# A minibinder for an archaeal DUF192 domain-containing protein

Target sequence: MALNNFTYTDERNKKRAIKVKRVSVFSTGLMFKRNSSPLLFDMGEYRTFSIHSLFCPRFKALWLDTEKKVVKIIDVKPWKLNLRGEGRYLLEIPLK

Starting binder: NKEEKLKAIMKKMAKLIVKLIKHVKDEEALEKIKAKFSKESKKPKTLKEYIATMLAFGLAILKEHPDDKEIRKLVKEMKELAKF

Computed backbone of the complex, before any changes:
Amino acid sequence: MALNNFTYTDERNKKRAIKVKRVSVFSTGLMFKRNSSPLLFDMGEYRTFSIHSLFCPRFKALWLDTEKKVVKIIDVKPWKLNLRGEGRYLLEIPLK
Amino acid sequence: NKEEKLKAIMKKMAKLIVKLIKHVKDEEALEKIKAKFSKESKKPKTLKEYIATMLAFGLAILKEHPDDKEIRKLVKEMKELAKF
């Protein structure tokens, strides 16, 4: 899949632009990936959901509302389960 | 429908893996196993392969603690889940 430009409003109310790979909500995400591009999930509606980081590298997770404004941000260490948030979009940015 | 069944199995496998990780007291051995499975170049591509890899992680922990009753119980549960 080609990378797409994605614009969002960060936690400090600043506009940010990032190139992302748009993935299905059924994607395995960052599992077993070493040098992935940032991933963007679109849930289709604002709702509560959980993520995990089993077999993932460390990443920053951003839950975004329908206006693409960050409503929750966490630094996700590998091997975590049941990381809950609310949003329409999820942005996963691999960290080094 | 088969995809939903496999996802349910993956969810249950993930919960068992968390229980295994919380139970293991040998932090050094656990971190080596985690690193091995994070650095493996052969990456699973299908949901069945993901489940098999998750089971392999549990088996690696069991190999380090073969007489631990809780680890044996958890890995047995993982084996049953992997028999889809």
């Amino acid at each position: 899949m080609a990378l797409n430009n994605f614009t969002y409003t960060d936690e400090r109310n600043k506009k940010r632009a990032i190139k992302v790979k748009r993935v299905s909500v059924f994607s395995t995400g960052l599992m077993f990936k070493r040098n992935s591009s940032p991933l963007l999930f679109d849930m289709g509606e604002y709702r509560t959901f959980s993520i995990h980081s089993l077999f993932c590298p460390r990443f920053k997770a951003l839950w975004l509302d329908t206006e693409k404004k960050v409503v929750k941000i966490i630094d996700v260490k590998p091997w975590k389960l049941n990381l809950r948030g609310e949003g329409r979009y999820l942005l996963e940015i691999p960290l080094k | 429908n088969k995809e939903e069944k496999l996802k349910a199995i993956m969810k249950k496998m993930a919960k068992l893996i968390v229980k295994l990780i919380k139970h293991v007291k040998d932090e050094e051995a656990l971190e080596k196993i985690k690193a091995k499975f994070s650095k493996e170049s052969k990456k699973p591509k299908t949901l069945k392969e993901y489940i098999a890899t998750m089971l392999a992680f549990g088996l690696a922990i069991l190999k380090e603690h073969p007489d631990d009753k809780e680890i044996r119980k958890l890995v047995k549960e993982m084996k049953e889940l992997a028999k889809f």

All structures and effects here are predictions from a model, and real binding may differ.

## Around target Phe32, Phe55 and Trp79

The first variant makes the binder changes F37Y and Y50F, and predicted affinity stays about level. Tyr37 rests on target Phe55 as Phe37 did, while Phe50 keeps target Thr28 and Phe32 but loses Met31. The starting design remains the parent.

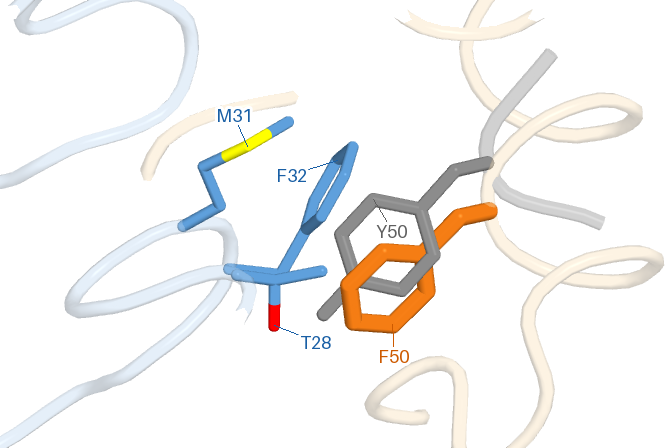
Y50F beside target Thr28, Met31 and Phe32, with the old side chain gray, the new one orange and target residues blue. Here and below, any dashes link polar atoms that lie close in one sampled model; a bond that most other predictions lack is treated as absent in the text.

M10W with K34W is expected to enhance affinity, and this variant becomes the parent. On helix 2, Lys34 reached only target Trp79, but Trp34 also meets Phe32 and Phe55. On helix 1, Trp10 only grazes target Met31, which Met10 lay against. The binder shifts, bringing its Glu27 against target Trp79 and into a salt bridge with Lys80. A broad ring probably suits the aromatic patch, though the two changes share the credit.

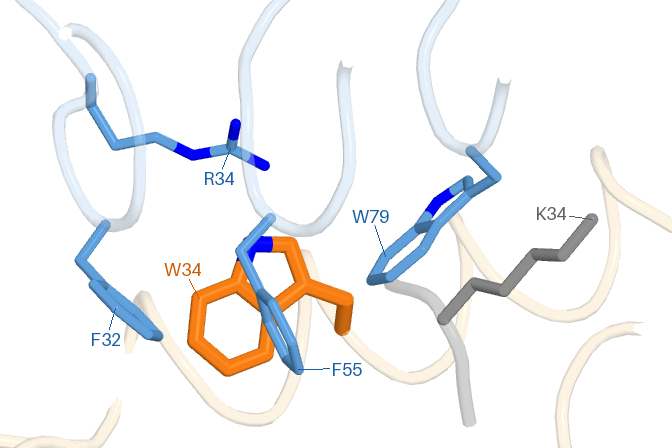
K34W with target Phe32, Arg34, Phe55 and Trp79.

Combining W34H and S38Q makes the binder much less likely to bind, by the model, which finds no reliable placement for it. Ser38 only brushed target Arg34, so replacing Trp34 with a smaller, more polar ring is the likelier cause. The parent stays.

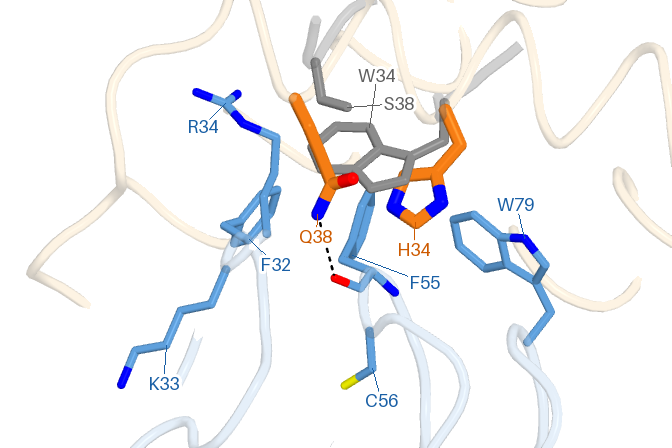
W34H and S38Q near target Phe32, Lys33, Arg34, Phe55, Cys56 and Trp79.

E27D plus E31A gives a far poorer predicted binder, with no dependable pose, and is dropped. The parent's Glu27 pairs with target Lys80, while its Glu31 pairs with Arg34, touches Pro78 and hydrogen-bonds to Trp79. Aspartate has less reach and alanine cannot make those polar bonds, so either change could contribute.

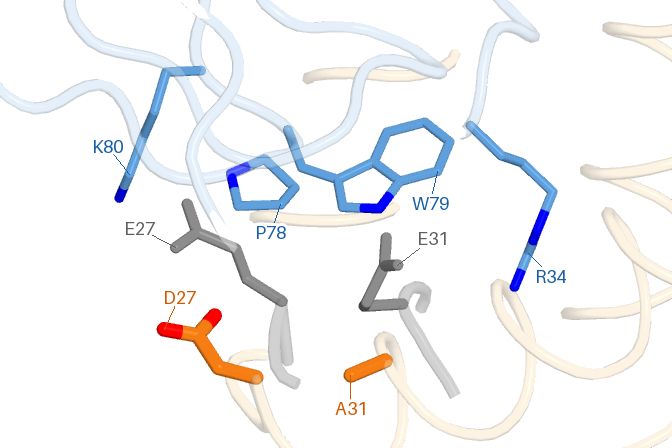
E27D and E31A with target Arg34, Pro78, Trp79 and Lys80.

F37I alone is predicted to be helpful and joins the parent. In the current pose, neither residue at this helix 2 position touches the target consistently, so the contacts do not explain the gain.

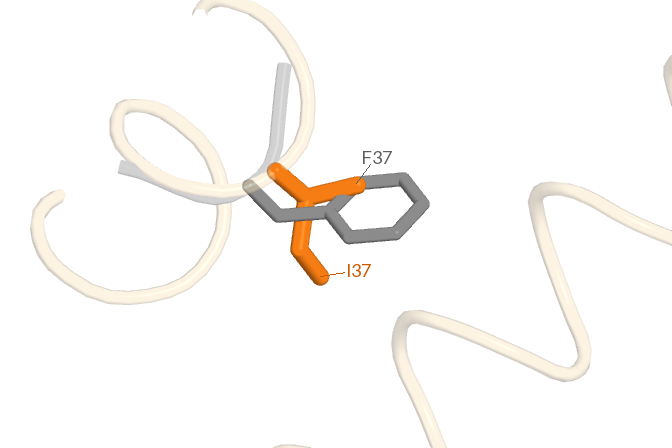
F37I, with no target residue close enough to draw.

## Binder helices 1 and 3

Together, I17L and L55Q are expected to reduce affinity, and neither is kept. Ile17 on helix 1 lay against target Phe55, whereas Leu17 meets Trp79 in a shifted pose. Some contacts form elsewhere, but the binder's Ile21, Lys22 and Glu27 stop packing against target Leu54, Leu81 and Lys80, respectively. Binder position 55 makes no lasting target contact, though glutamine there might disturb the binder's own packing.

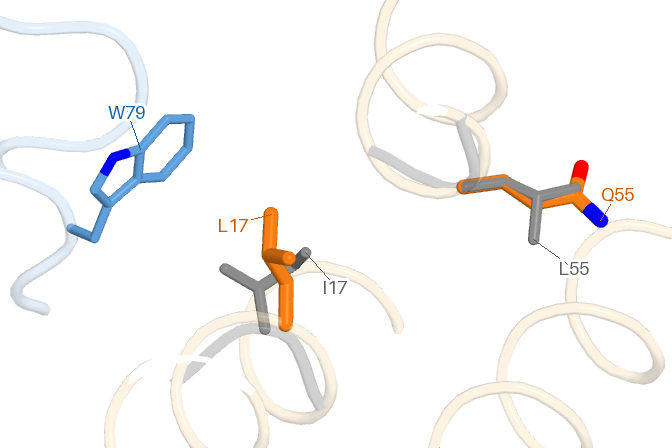
I17L and L55Q near target Trp79, with the old binder laid onto the new pose.

The single change F57I is predicted to be very harmful, so the parent keeps Phe57. This helix 3 ring lies against both target Phe55 and Trp79, and with isoleucine the model cannot place the binder confidently. A shorter, branched side chain probably cannot span the two aromatics.

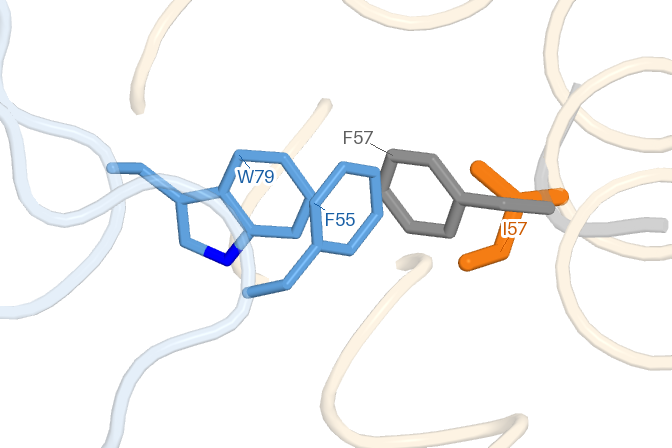
F57I with target Phe55 and Trp79.

With I17T and I21F, expected affinity falls sharply and no trustworthy pose emerges. The parent's Ile17 covers target Phe55, and its Ile21 meets Leu54 and Trp79. Threonine may be too polar for this hydrophobic surface, or phenylalanine too bulky. Both isoleucines stay.

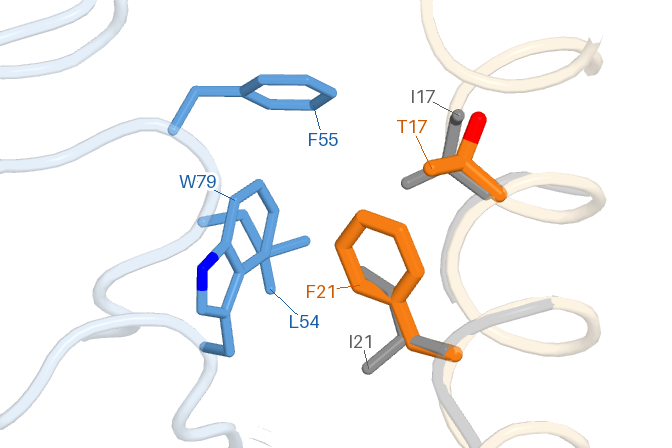
I21F and I17T near target Leu54, Phe55 and Trp79, with the variant laid onto the parent's pose.

A14L with Y50Q yields a much better predicted binder, which becomes the parent. Ala14 made no consistent contact, but Leu14 reaches target Leu54, which binder Ile21 now leaves. Gln50 keeps the tyrosine's contact with target Phe32 and gives up Thr28, which binder Trp10 picks up. Leucine plausibly fills a hydrophobic gap while glutamine makes room, but their effects cannot be separated.

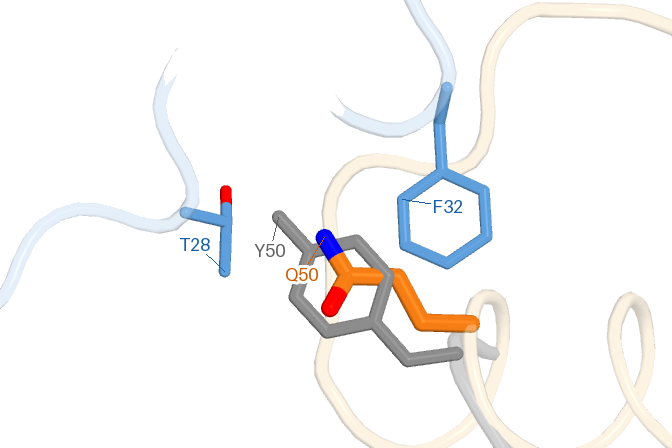
Y50Q with target Thr28 and Phe32.

## Binder helix 2 and the adjoining loop

The pair E27K and S41V is less likely to bind, by the model, and is set aside. Lys27 leans on target Trp79 in place of glutamate's salt bridge to Lys80. Binder loop position 41 has no regular target contact before or after, which points tentatively to the charge reversal.

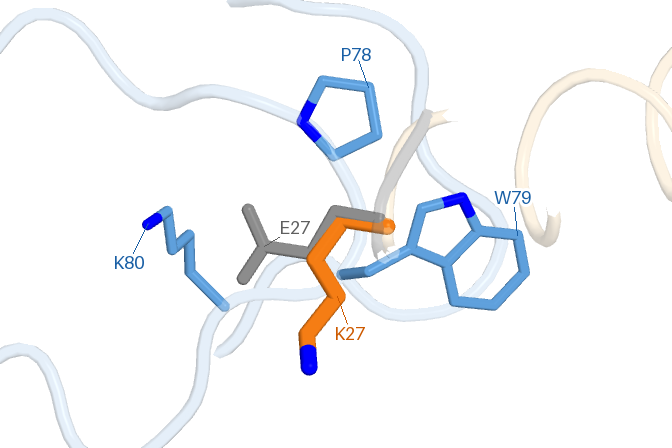
E27K with target Pro78, Trp79 and Lys80.

W34H alongside S41V is expected to reduce affinity greatly, so the parent is unchanged. His34 still meets target Phe55 and Trp79 but loses Phe32, and Val41 stays clear of the target. Histidine may be too small and polar for this patch.

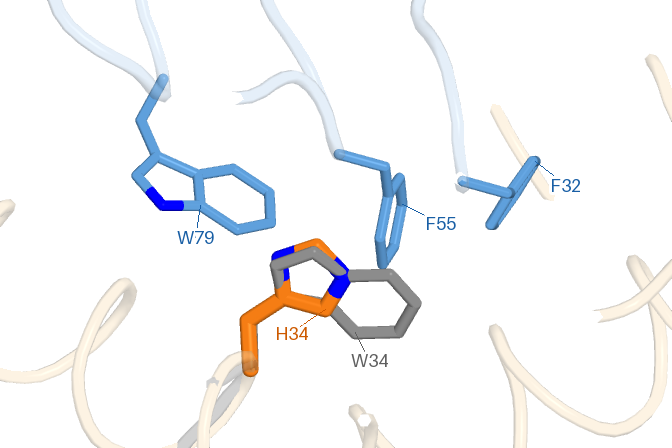
W34H with target Phe32, Phe55 and Trp79.

S38Q and S41V together are predicted to be harmless, but bring no gain and are not adopted. Gln38 lies against target Arg34 as Ser38 did, and both new residues form hydrogen bonds with that arginine that involve backbone atoms. Binder Lys43 loses target Lys33. Tolerance of this pair suggests that histidine was the problem in both W34H variants.

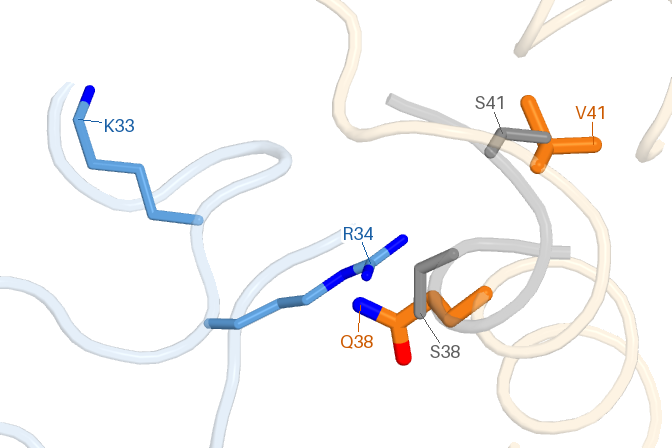
S38Q and S41V with target Lys33 and Arg34.

Introducing W34K and L62K makes a far poorer predicted binder, and the parent stands. Of the tryptophan's aromatic partners, Lys34 retains only target Trp79. Binder Leu14 and Ile37 gain contacts, but Glu27 loses target Lys80 and Leu30 loses Trp79. Losing the ring is a plausible cause, although Lys62, which makes no stable target contact, might also unsettle helix 3.

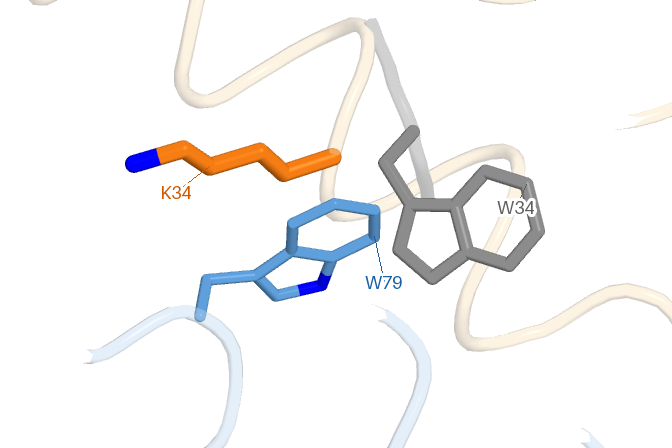
W34K near target Trp79, with the old binder laid onto the new pose.

L14V with W34F is expected to reduce affinity and is not carried forward. Phe34 keeps target Phe32, Phe55 and Trp79, but Val14 scarcely reaches Leu54. Binder Glu27 gains target Trp79 as Ile21 loses it, and Ser38 parts from target Arg34. Valine's shorter reach may be responsible, though the smaller ring could contribute.

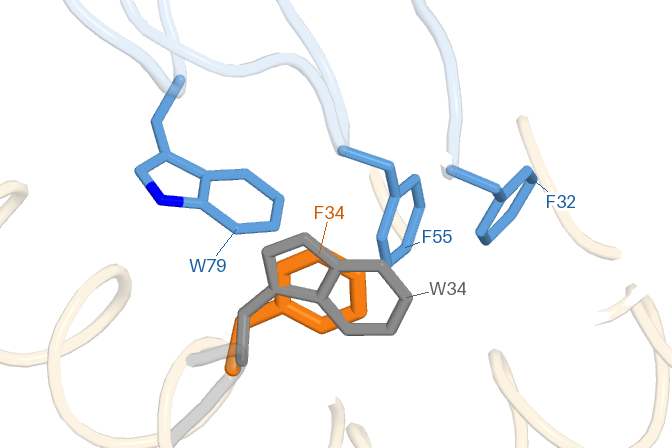
W34F with target Phe32, Phe55 and Trp79.

For E27G with W34Y, the model expects little change in affinity, and the parent is retained. Gly27 gives up the salt bridge to target Lys80 and only skims Trp79, while Tyr34 holds Phe55 and Trp79 without Phe32. Neither lost contact therefore seems essential, and histidine's trouble probably goes beyond missing Phe32.

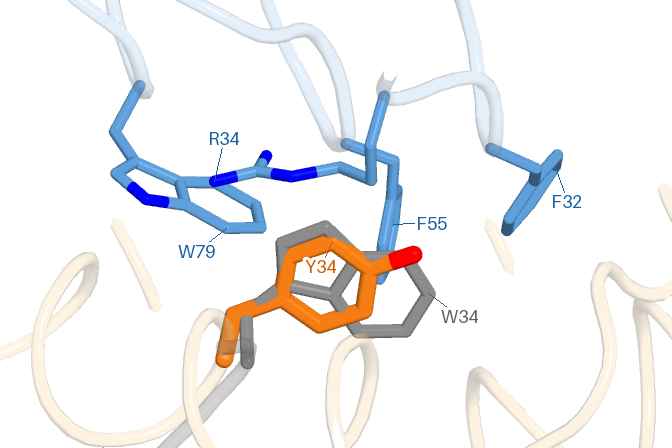
W34Y with target Phe32, Arg34, Phe55 and Trp79.

The changes E27K and L30Y are predicted to be harmful and are left out. Lys27 hydrogen-bonds to the backbone of target Pro78 but brings its positive charge near Lys80. Tyr30 rests on target Trp79 as Leu30 did. Binder Glu31 trades its Pro78 contact and Trp79 hydrogen bond for packing against Trp79, and Ser38 leaves target Arg34. Since a variant with Gly27 is tolerated, repulsion may explain more than the missing salt bridge does.

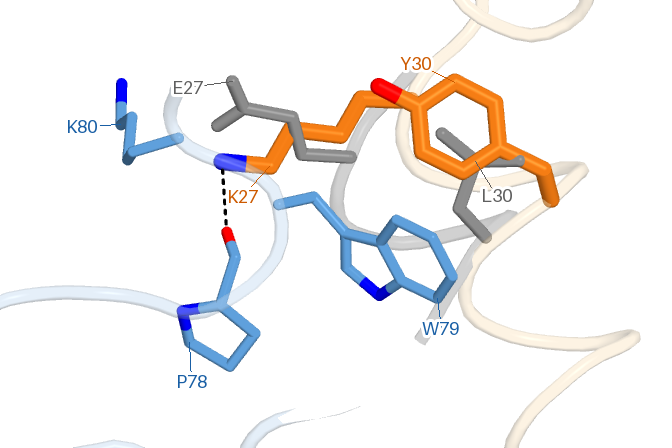
E27K and L30Y with target Pro78, Trp79 and Lys80.

## The whole interface

The best design carries M10W, A14L, K34W, F37I and Y50Q. It is a far better predicted binder than the start, with a confidently modelled interface.

Final sequence: NKEEKLKAIWKKMLKLIVKLIKHVKDEEALEKIWAKISKESKKPKTLKEQIATMLAFGLAILKEHPDDKEIRKLVKEMKELAKF

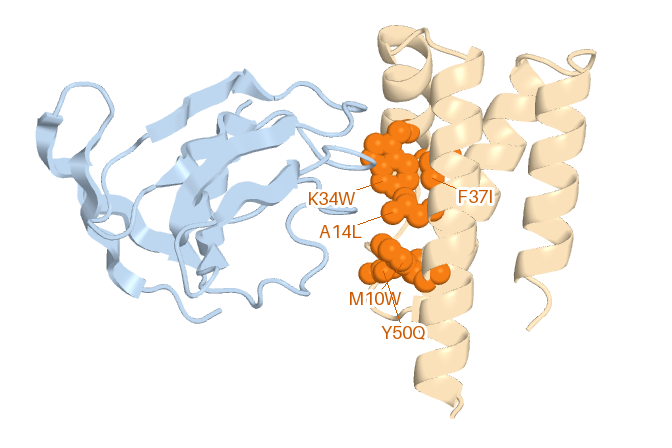
The final complex, with the target pale blue, the binder pale orange and side chains that differ from the start as orange spheres.

The predictions favor hydrophobic cover for the target's Phe32, Phe55 and Trp79. Binder position 57 prefers phenylalanine to isoleucine, and position 34 suits a large aromatic: tryptophan, or possibly tyrosine, but not histidine or lysine. On helix 1, the favored arrangement puts leucine at 14 against target Leu54 and isoleucines at 17 and 21 against Phe55 and Trp79. Variants replacing these fare worse, though always with a second change present.

At the edges, the model favors Trp10 by target Thr28 and Met31, Gln50 by Phe32 and Glu31 by Pro78 and Trp79, none tested alone. Isoleucine beats phenylalanine at binder position 37 for reasons the contacts leave open, while 38 and 41 appear tolerant. Glutamate at 27 complements target Lys80 but seems dispensable. The predictions argue against lysine there, and against shortening both Glu27 and Glu31 at once.